Engineer: The target is a helix-turn-helix domain-containing protein from Nostocales: MKLNSLGYSARPTLDNYSCQEIAQVLQLNFSTVTRWVKRGWLKATRRSARHYQIRRWHLKQFFENPPQSIKKRIAALDTEAINYLLGRKA

The starting nanobody, numbered sequentially like the target, is: QVQLQESGGGLVQPGGSLRLSCAASGSTISDYGLGWYRQDPGKGRELVALITSYGSPFYAGSVKGRFTISRDNAKNTVYLEMSSLKPEDTAVYYCNAIGYDRSGDKYSFWGQGTQVTVSS

Backbone model:
Amino acid sequence: MKLNSLGYSARPTLDNYSCQEIAQVLQLNFSTVTRWVKRGWLKATRRSARHYQIRRWHLKQFFENPPQSIKKRIAALDTEAINYLLGRKA
Amino acid sequence: QVQLQESGGGLVQPGGSLRLSCAASGSTISDYGLGWYRQDPGKGRELVALITSYGSPFYAGSVKGRFTISRDNAKNTVYLEMSSLKPEDTAVYYCNAIGYDRSGDKYSFWGQGTQVTVSS
């Protein structure tokens, strides 16, 4: 597997995302996505001090069963963007 | 400070094709998410396509299969290849770059827009 200069896979075809990519697709603050990870709501592998790798399967579990405190916010997200991240046909 | 300049708009017949370009200056685009939005008179801007800093494209349903977004970080440019154009695609098209500050808050830069007109 080839890694970019930061030691992460840069390819979405491996069903892995960075917090930055998720934030860009959902049009959210980067800090919002990292908070999901830091709260333990969105499972991720820490690749370095500043970078997480999120598997698509864990992102699916998060969107399908979000914590009660953010259910309303998750429901307001762009459904097409979520389906894209989850590999669903639009 | 990023400055964005769109080009490639114009008048085209239904079914035609256009290629929009957006050249960035003032900073490299490699860490930015890049997008194309469009705006009808009297309406807000709607997302047409975006491409992440990792190169992953995302499209609005209305253009999927007809438009292709791409980025060339070496040329500091983002493109929108538009095919099978319809009168409903008539709009001003804006280039957008999304970055994040040290606190992780989103900020954006916008171009001035380029007119696309598809006459029926």

Analyst: All structures and binding effects here are computed estimates, untested by experiment.

Engineer: What do Y100F, G104I and D105E do together in the binder's CDR3?

Analyst: They are predicted to weaken binding greatly, and leave no reliable pose. In the parent, Y100 rests against the target's Q20, A23, Q24, N29 and F30 and hydrogen-bonds to the backbone of A23, Q24 and L28. G104 pairs backbone to backbone with target F30 and S31, while D105 is peripheral. Losing the tyrosine hydroxyl or crowding the glycine site could each be responsible.

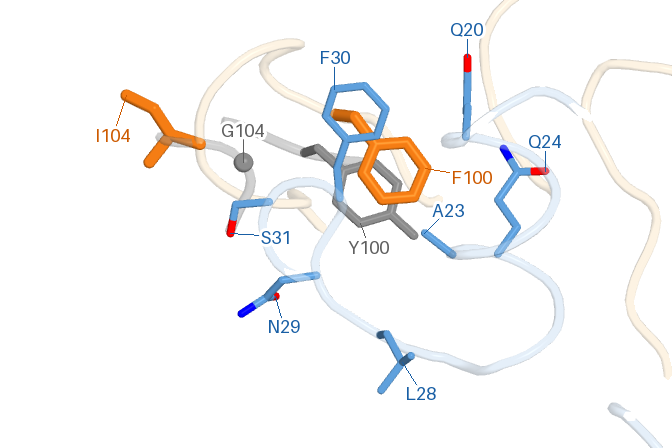
Y100F and G104I near target Q24, L28, F30 and S31, with old side chains in gray, new ones in orange and target residues in blue. In every panel, a dashed line is a polar contact in that particular model; only those that persist from model to model count as bonds in the text.

Engineer: How about S56D in CDR2, with Y100G and D105H?

Analyst: Predicted binding is far weaker, again without a dependable pose. Glycine removes the whole Y100 ring, and aspartate puts a negative charge where S56 hydrogen-bonds to the target's acidic E21. Both are plausible costs, and the effect of H105 can't be separated from them.

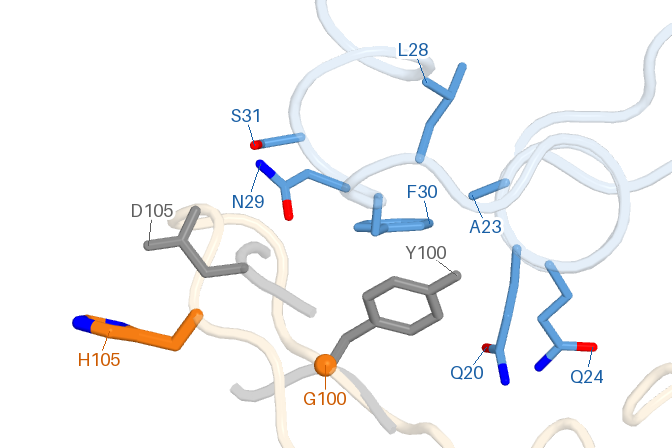
Y100G and D105H, laid onto the parent's pose, near target Q24, N29, F30 and S31.

Engineer: And S56D paired with L50V?

Analyst: This pair is also predicted to weaken binding sharply, and the mutant can't be placed with confidence. L50 only grazes target Q24, V25 and Q27, so repulsion between D56 and E21 is a tempting explanation, though shortening the leucine may matter too.

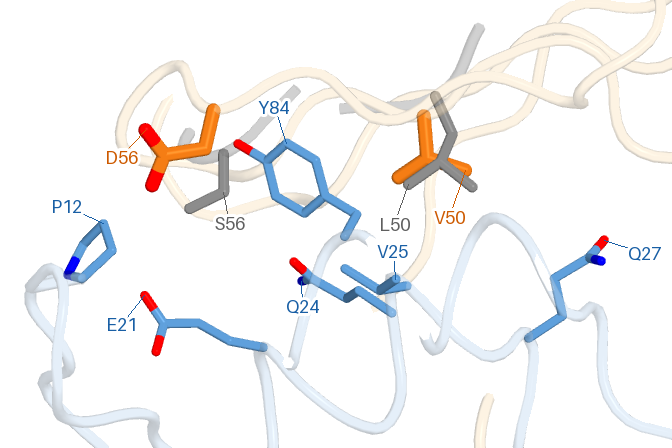
S56D and L50V near target E21, Q24, V25 and Q27.

Engineer: What does F58W do alone?

Analyst: It is predicted to weaken binding. The parent's F58, in CDR2, lies against E80, A81 and Y84 on a target helix. The mutant's pose is uncertain, but the larger indole may not fit where a phenyl ring does.

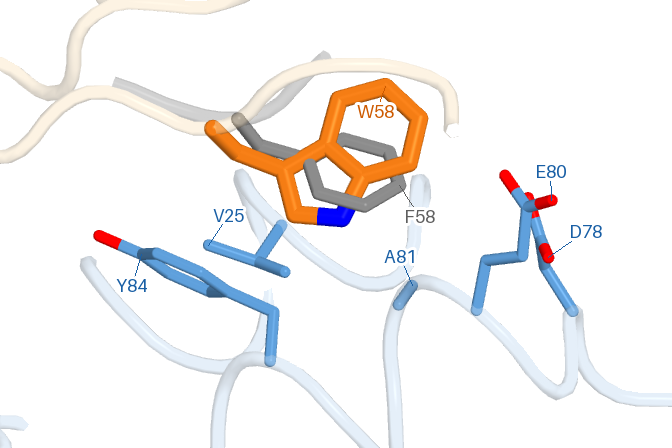
F58W beside target E80, A81 and Y84.

Engineer: Next come G33A, Y54E and S103R, one in each CDR.

Analyst: Together they are predicted to strengthen binding, and this mutant becomes the parent. A33 packs against target Q24, which glycine hardly reached, so its methyl may fill a small gap. R103, like the serine, only brushes target S31. E54 gives up the tyrosine's contacts with target S18 and brings a like charge near E21. The binder also loses D31's backbone hydrogen bond to Q20, T52's packing on E21 and Y100's on Q20. The contacts therefore explain the gain poorly, and no single change can take credit.

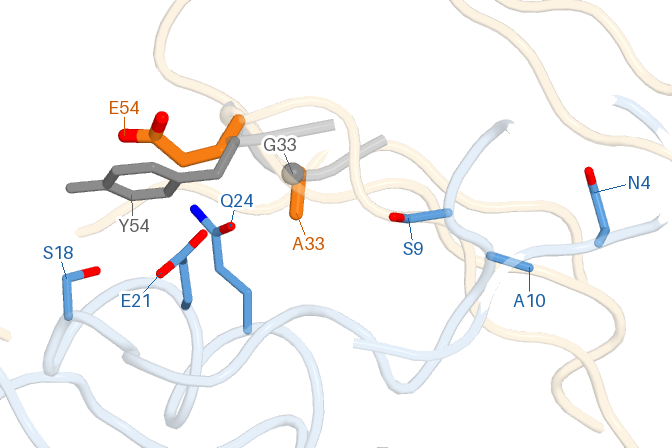
Y54E and G33A near target S18, E21 and Q24.

Engineer: On that parent, what about Y32V, F58H and D105E?

Analyst: The prediction is much weaker binding. Yet H58 still meets target E80, A81 and Y84, E105 gains hydrogen bonds to N29 and S31, and Y100 gains packing on A23. Binder position 32 stays marginal to Q24. Perhaps the more polar histidine suits that patch less well, or Y32 supports CDR1, but the contacts don't show why.

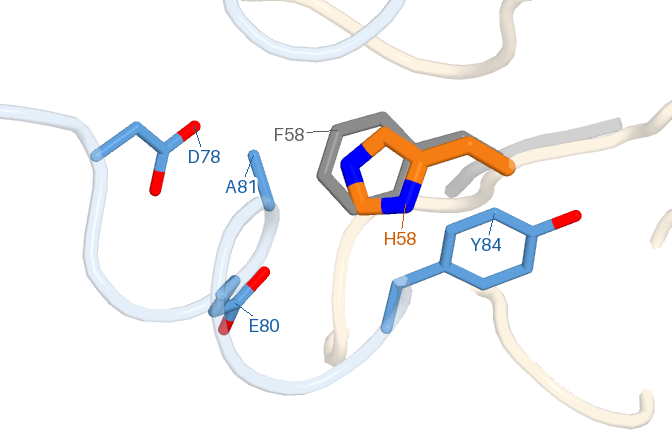
F58H beside target E80, A81 and Y84.

Engineer: Suppose we combine S56F, P57M and Y100F.

Analyst: Binding is predicted to weaken severely, with no trustworthy pose. Phenylalanine adds bulk at position 56, near target E21 and Y84. Methionine removes the rigidity of P57, whose backbone hydrogen-bonds to Y84. F100 again lacks the hydroxyl that can bond to the target's backbone. Any of these could contribute.

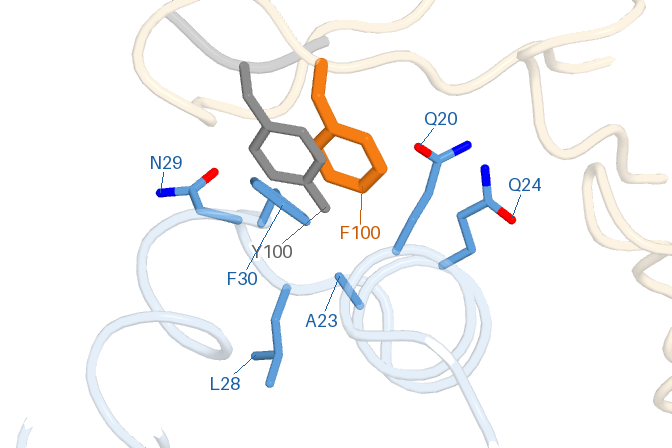
Y100F among target A23, Q24, L28, N29 and F30.

Engineer: What happens with just K106Q in CDR3?

Analyst: That one change is predicted to weaken binding greatly. K106 hydrogen-bonds to the backbone of target Q27 and packs against N29. Glutamine bonds to the backbone of L28 instead and loses the packing, although its own backbone still bonds to N29. Lysine's reach and positive charge probably suit the exposed carbonyls at the end of this target helix.

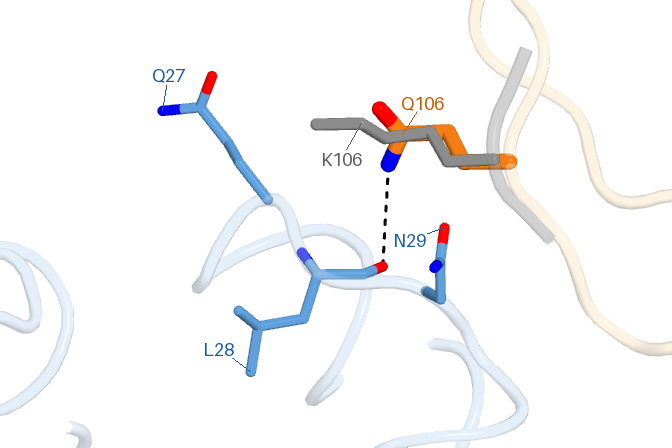
K106Q beside target Q27, L28 and N29.

Engineer: And D105E by itself?

Analyst: Here binding is predicted to strengthen, so E105 is carried forward. Both acids only skim target N29 and S31 in this comparison, while the binder's T52 regains its packing on E21. The longer side chain may reach those polar partners more easily, as it did alongside Y32V and F58H, but the local contacts here don't establish that. The result also points to those two companions as the source of that earlier loss.

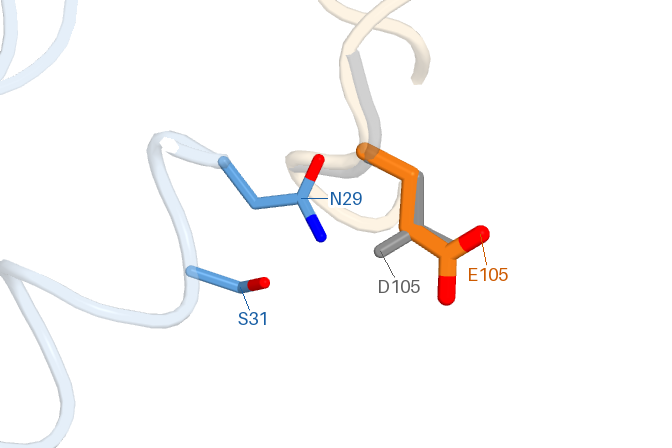
D105E beside target N29 and S31.

Engineer: What about D31H in CDR1 with I98V in CDR3?

Analyst: The pair is predicted to strengthen binding and gives the new parent. H31 has only a glancing contact with target Q24, and position 98 has no steady contact either way. Elsewhere, T52 gains a hydrogen bond to E21, while K106 stops packing on N29. An indirect effect on loop shape or charge is possible, though it can't be assigned to either change.

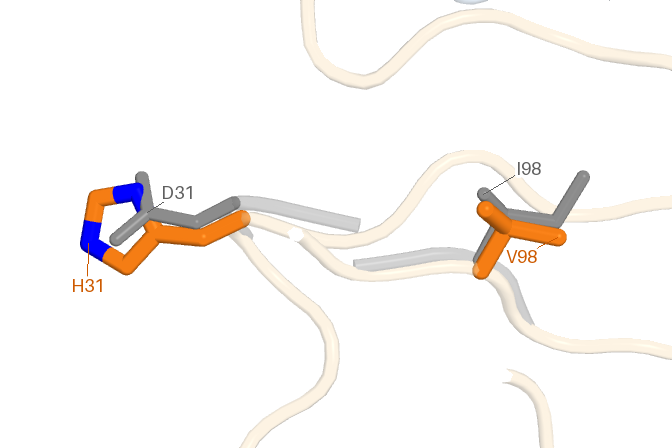
D31H and I98V, with no target residue close enough to be drawn.

Engineer: How do E54R, F58N and G104L fare?

Analyst: They are predicted to weaken binding drastically, and no convincing pose emerges. In this parent, E54 hydrogen-bonds to target S18. Arginine would remove the like-charge pairing with E21, but any benefit is hidden: N58 gives up the aromatic ring, and L104 adds bulk where the binder's backbone meets target F30 and S31.

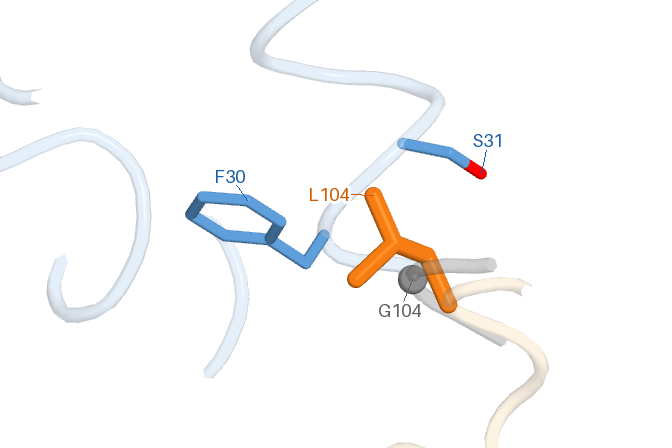
G104L, laid onto the parent's pose, beside target F30 and S31.

Engineer: And T52R with F58G, both in CDR2?

Analyst: Much weaker binding is predicted, with the pose unresolved. T52 hydrogen-bonds to target E21 and nestles against E21 and Q24. Arginine complements the charge of E21 but may be too long for that space, while G58 leaves no side chain to cover E80, A81 and Y84.

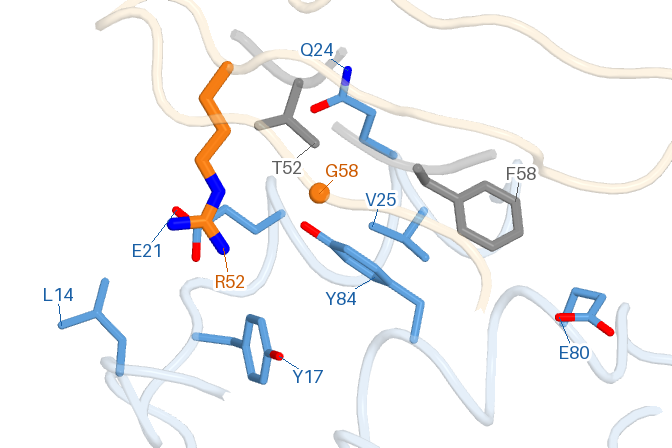
T52R and F58G near target E21, Q24, E80 and Y84.

Engineer: What comes of L50V, P57G and G104S?

Analyst: A large weakening of binding is predicted, and the mutant has no clear placement. L50 now packs against target V25, which valine may not reach. G57 could loosen the backbone that bonds to Y84, and even serine might disturb the close approach of G104 to F30 and S31. These possibilities remain entangled.

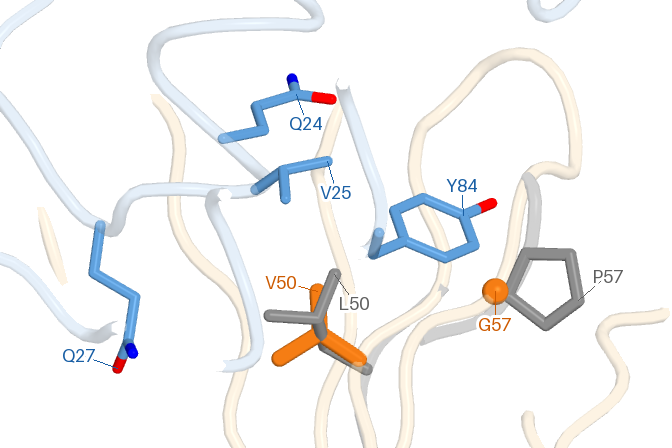
L50V and P57G, laid onto the parent's pose, near target V25 and Y84.

Engineer: What about Y59H, next to F58?

Analyst: Predicted binding is essentially unchanged, and the parent keeps Y59. The tyrosine only grazes target E80, and histidine makes no lasting contact, so this side chain seems to contribute little to the interface.

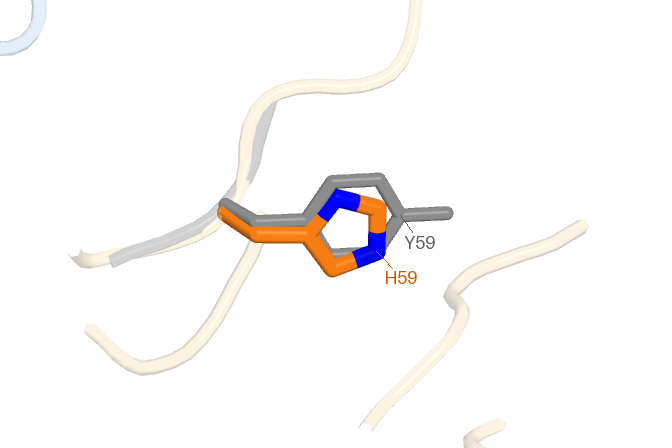
Y59H, with no target residue near enough to be drawn.

Engineer: Now take A33F, G55M and E105Q.

Analyst: These are predicted to weaken binding substantially. F33 packs against target Q20, E21 and Q24, and M55 against Y17, E21 and Y84, but the pose shifts. The binder's Y37 and L47 gain packing on Q27, and L50 on Q24. Meanwhile, T52 loses its hold on E21 and Q24, and Q105 lacks the hydrogen bonds that E105 makes to N29 and S31 in this parent. The added bulk may pry the binder from a better arrangement, so extra contact need not mean a better fit.

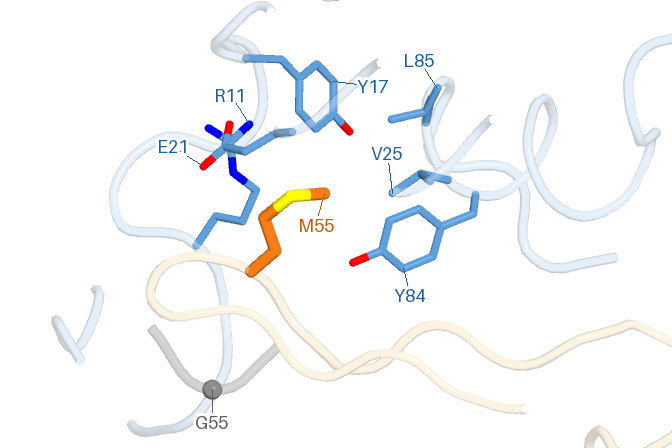
G55M near target Y17, E21 and Y84, with the parent laid onto the mutant's pose.

Engineer: How does the mutant with S53Q, F58H and Y100T do?

Analyst: It is predicted to bind far more weakly and has no credible pose. The small S53 in CDR2 hydrogen-bonds to target Q20 and Q24, and glutamine may overshoot them. H58 makes that ring more polar. T100 keeps a hydroxyl but probably can't match tyrosine's reach to the backbone of Q24 and L28.

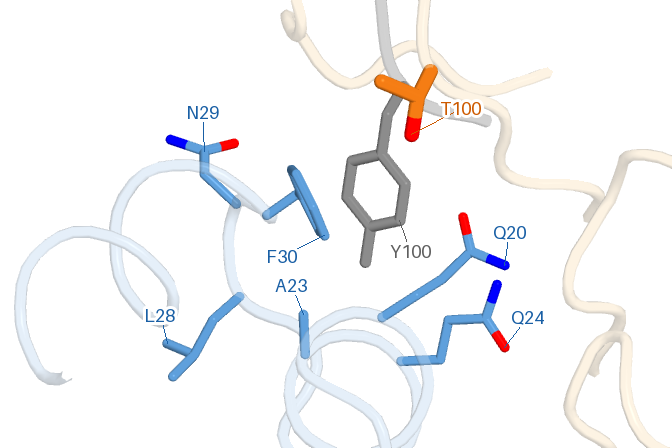
Y100T, laid onto the parent's pose, near target Q20, Q24, L28 and F30.

Engineer: And Y59F with Y100W?

Analyst: Binding is predicted to weaken markedly. F59 stays marginal to target E80. W100 packs against A23, Q24, N29 and F30 but loses tyrosine's hydrogen bonds to the target's backbone. The pose moves, breaking the bonds from binder Y37 to Q27 and from T52 to E21. Since position 59 tolerated histidine, tryptophan is the likelier cause, suggesting that an aromatic ring alone isn't enough.

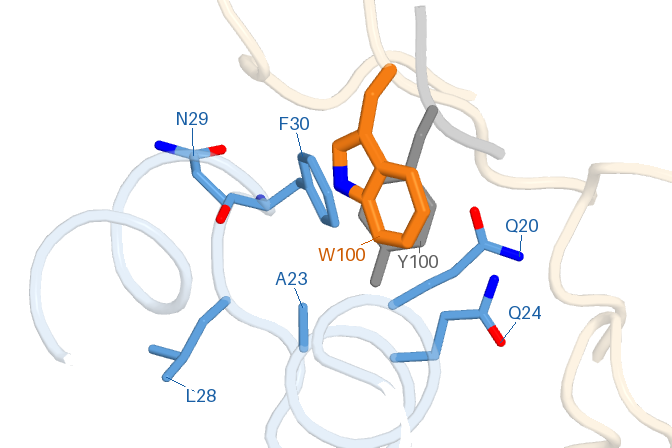
Y100W among target A23, Q24, L28, N29 and F30.

Engineer: What do T52Q and E105Q do together?

Analyst: They are predicted to weaken binding greatly, leaving the pose in doubt. Glutamine may be too long for T52's place against target E21 and Q24. Q105 keeps glutamate's length but drops its charge, which could loosen the hydrogen bonds to N29 and S31. Neither effect is isolated.

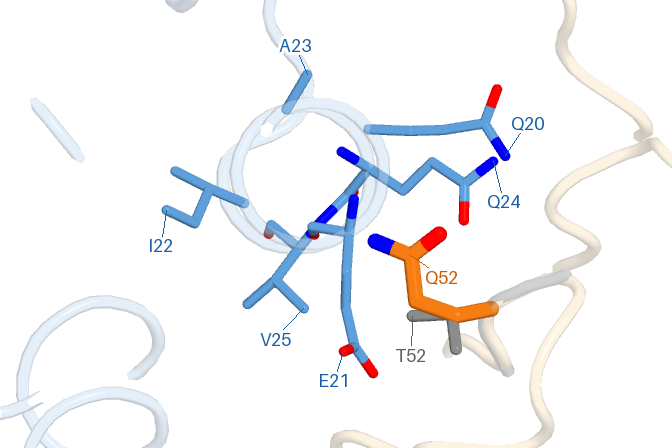
T52Q, laid onto the parent's pose, near target E21, Q24 and V25.

Engineer: Which design is best overall?

Analyst: The one carrying D31H, G33A, Y54E, I98V, S103R and D105E, which has a confident modeled interface and is predicted to bind far more strongly than the start: QVQLQESGGGLVQPGGSLRLSCAASGSTISHYALGWYRQDPGKGRELVALITSEGSPFYAGSVKGRFTISRDNAKNTVYLEMSSLKPEDTAVYYCNAVGYDRRGEKYSFWGQGTQVTVSS

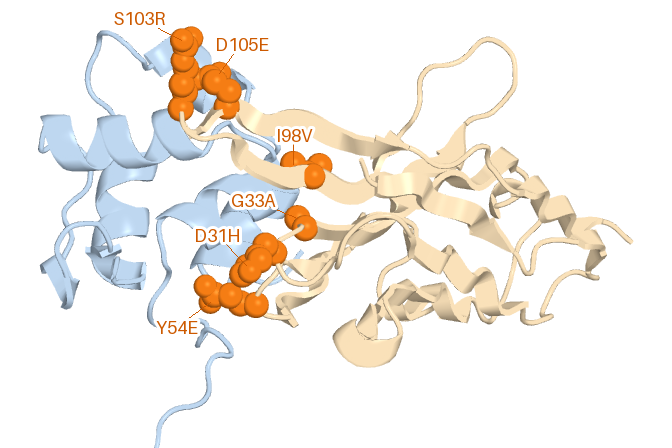
The whole final complex, with the target in pale blue, the binder in pale orange and side chains that differ from the start as orange spheres.

Engineer: So what does this target want from a binder?

Analyst: Along the target's Q20–Q27 stretch, the predictions favor compact side chains: A33 for packing, and T52, S53 and S56 for hydrogen bonds, flanked by L50 on V25 and framework Y37 bonding to Q27. Around target Q27–S31, they favor Y100's ring and hydroxyl, glycine at 104 for backbone pairing, glutamate at 105 and lysine at 106. On the target's E80–Y84 patch, they favor F58's phenyl ring, with backbone hydrogen bonds from P57 and G61 on either side.

The predictions disfavor glutamine at binder position 106 and tryptophan at 58, both tried alone. Evidence from combined changes also argues against replacing Y100, adding bulk at 33, 52, 53, 55 or 104, and placing aspartate at 56 beside the target's E21.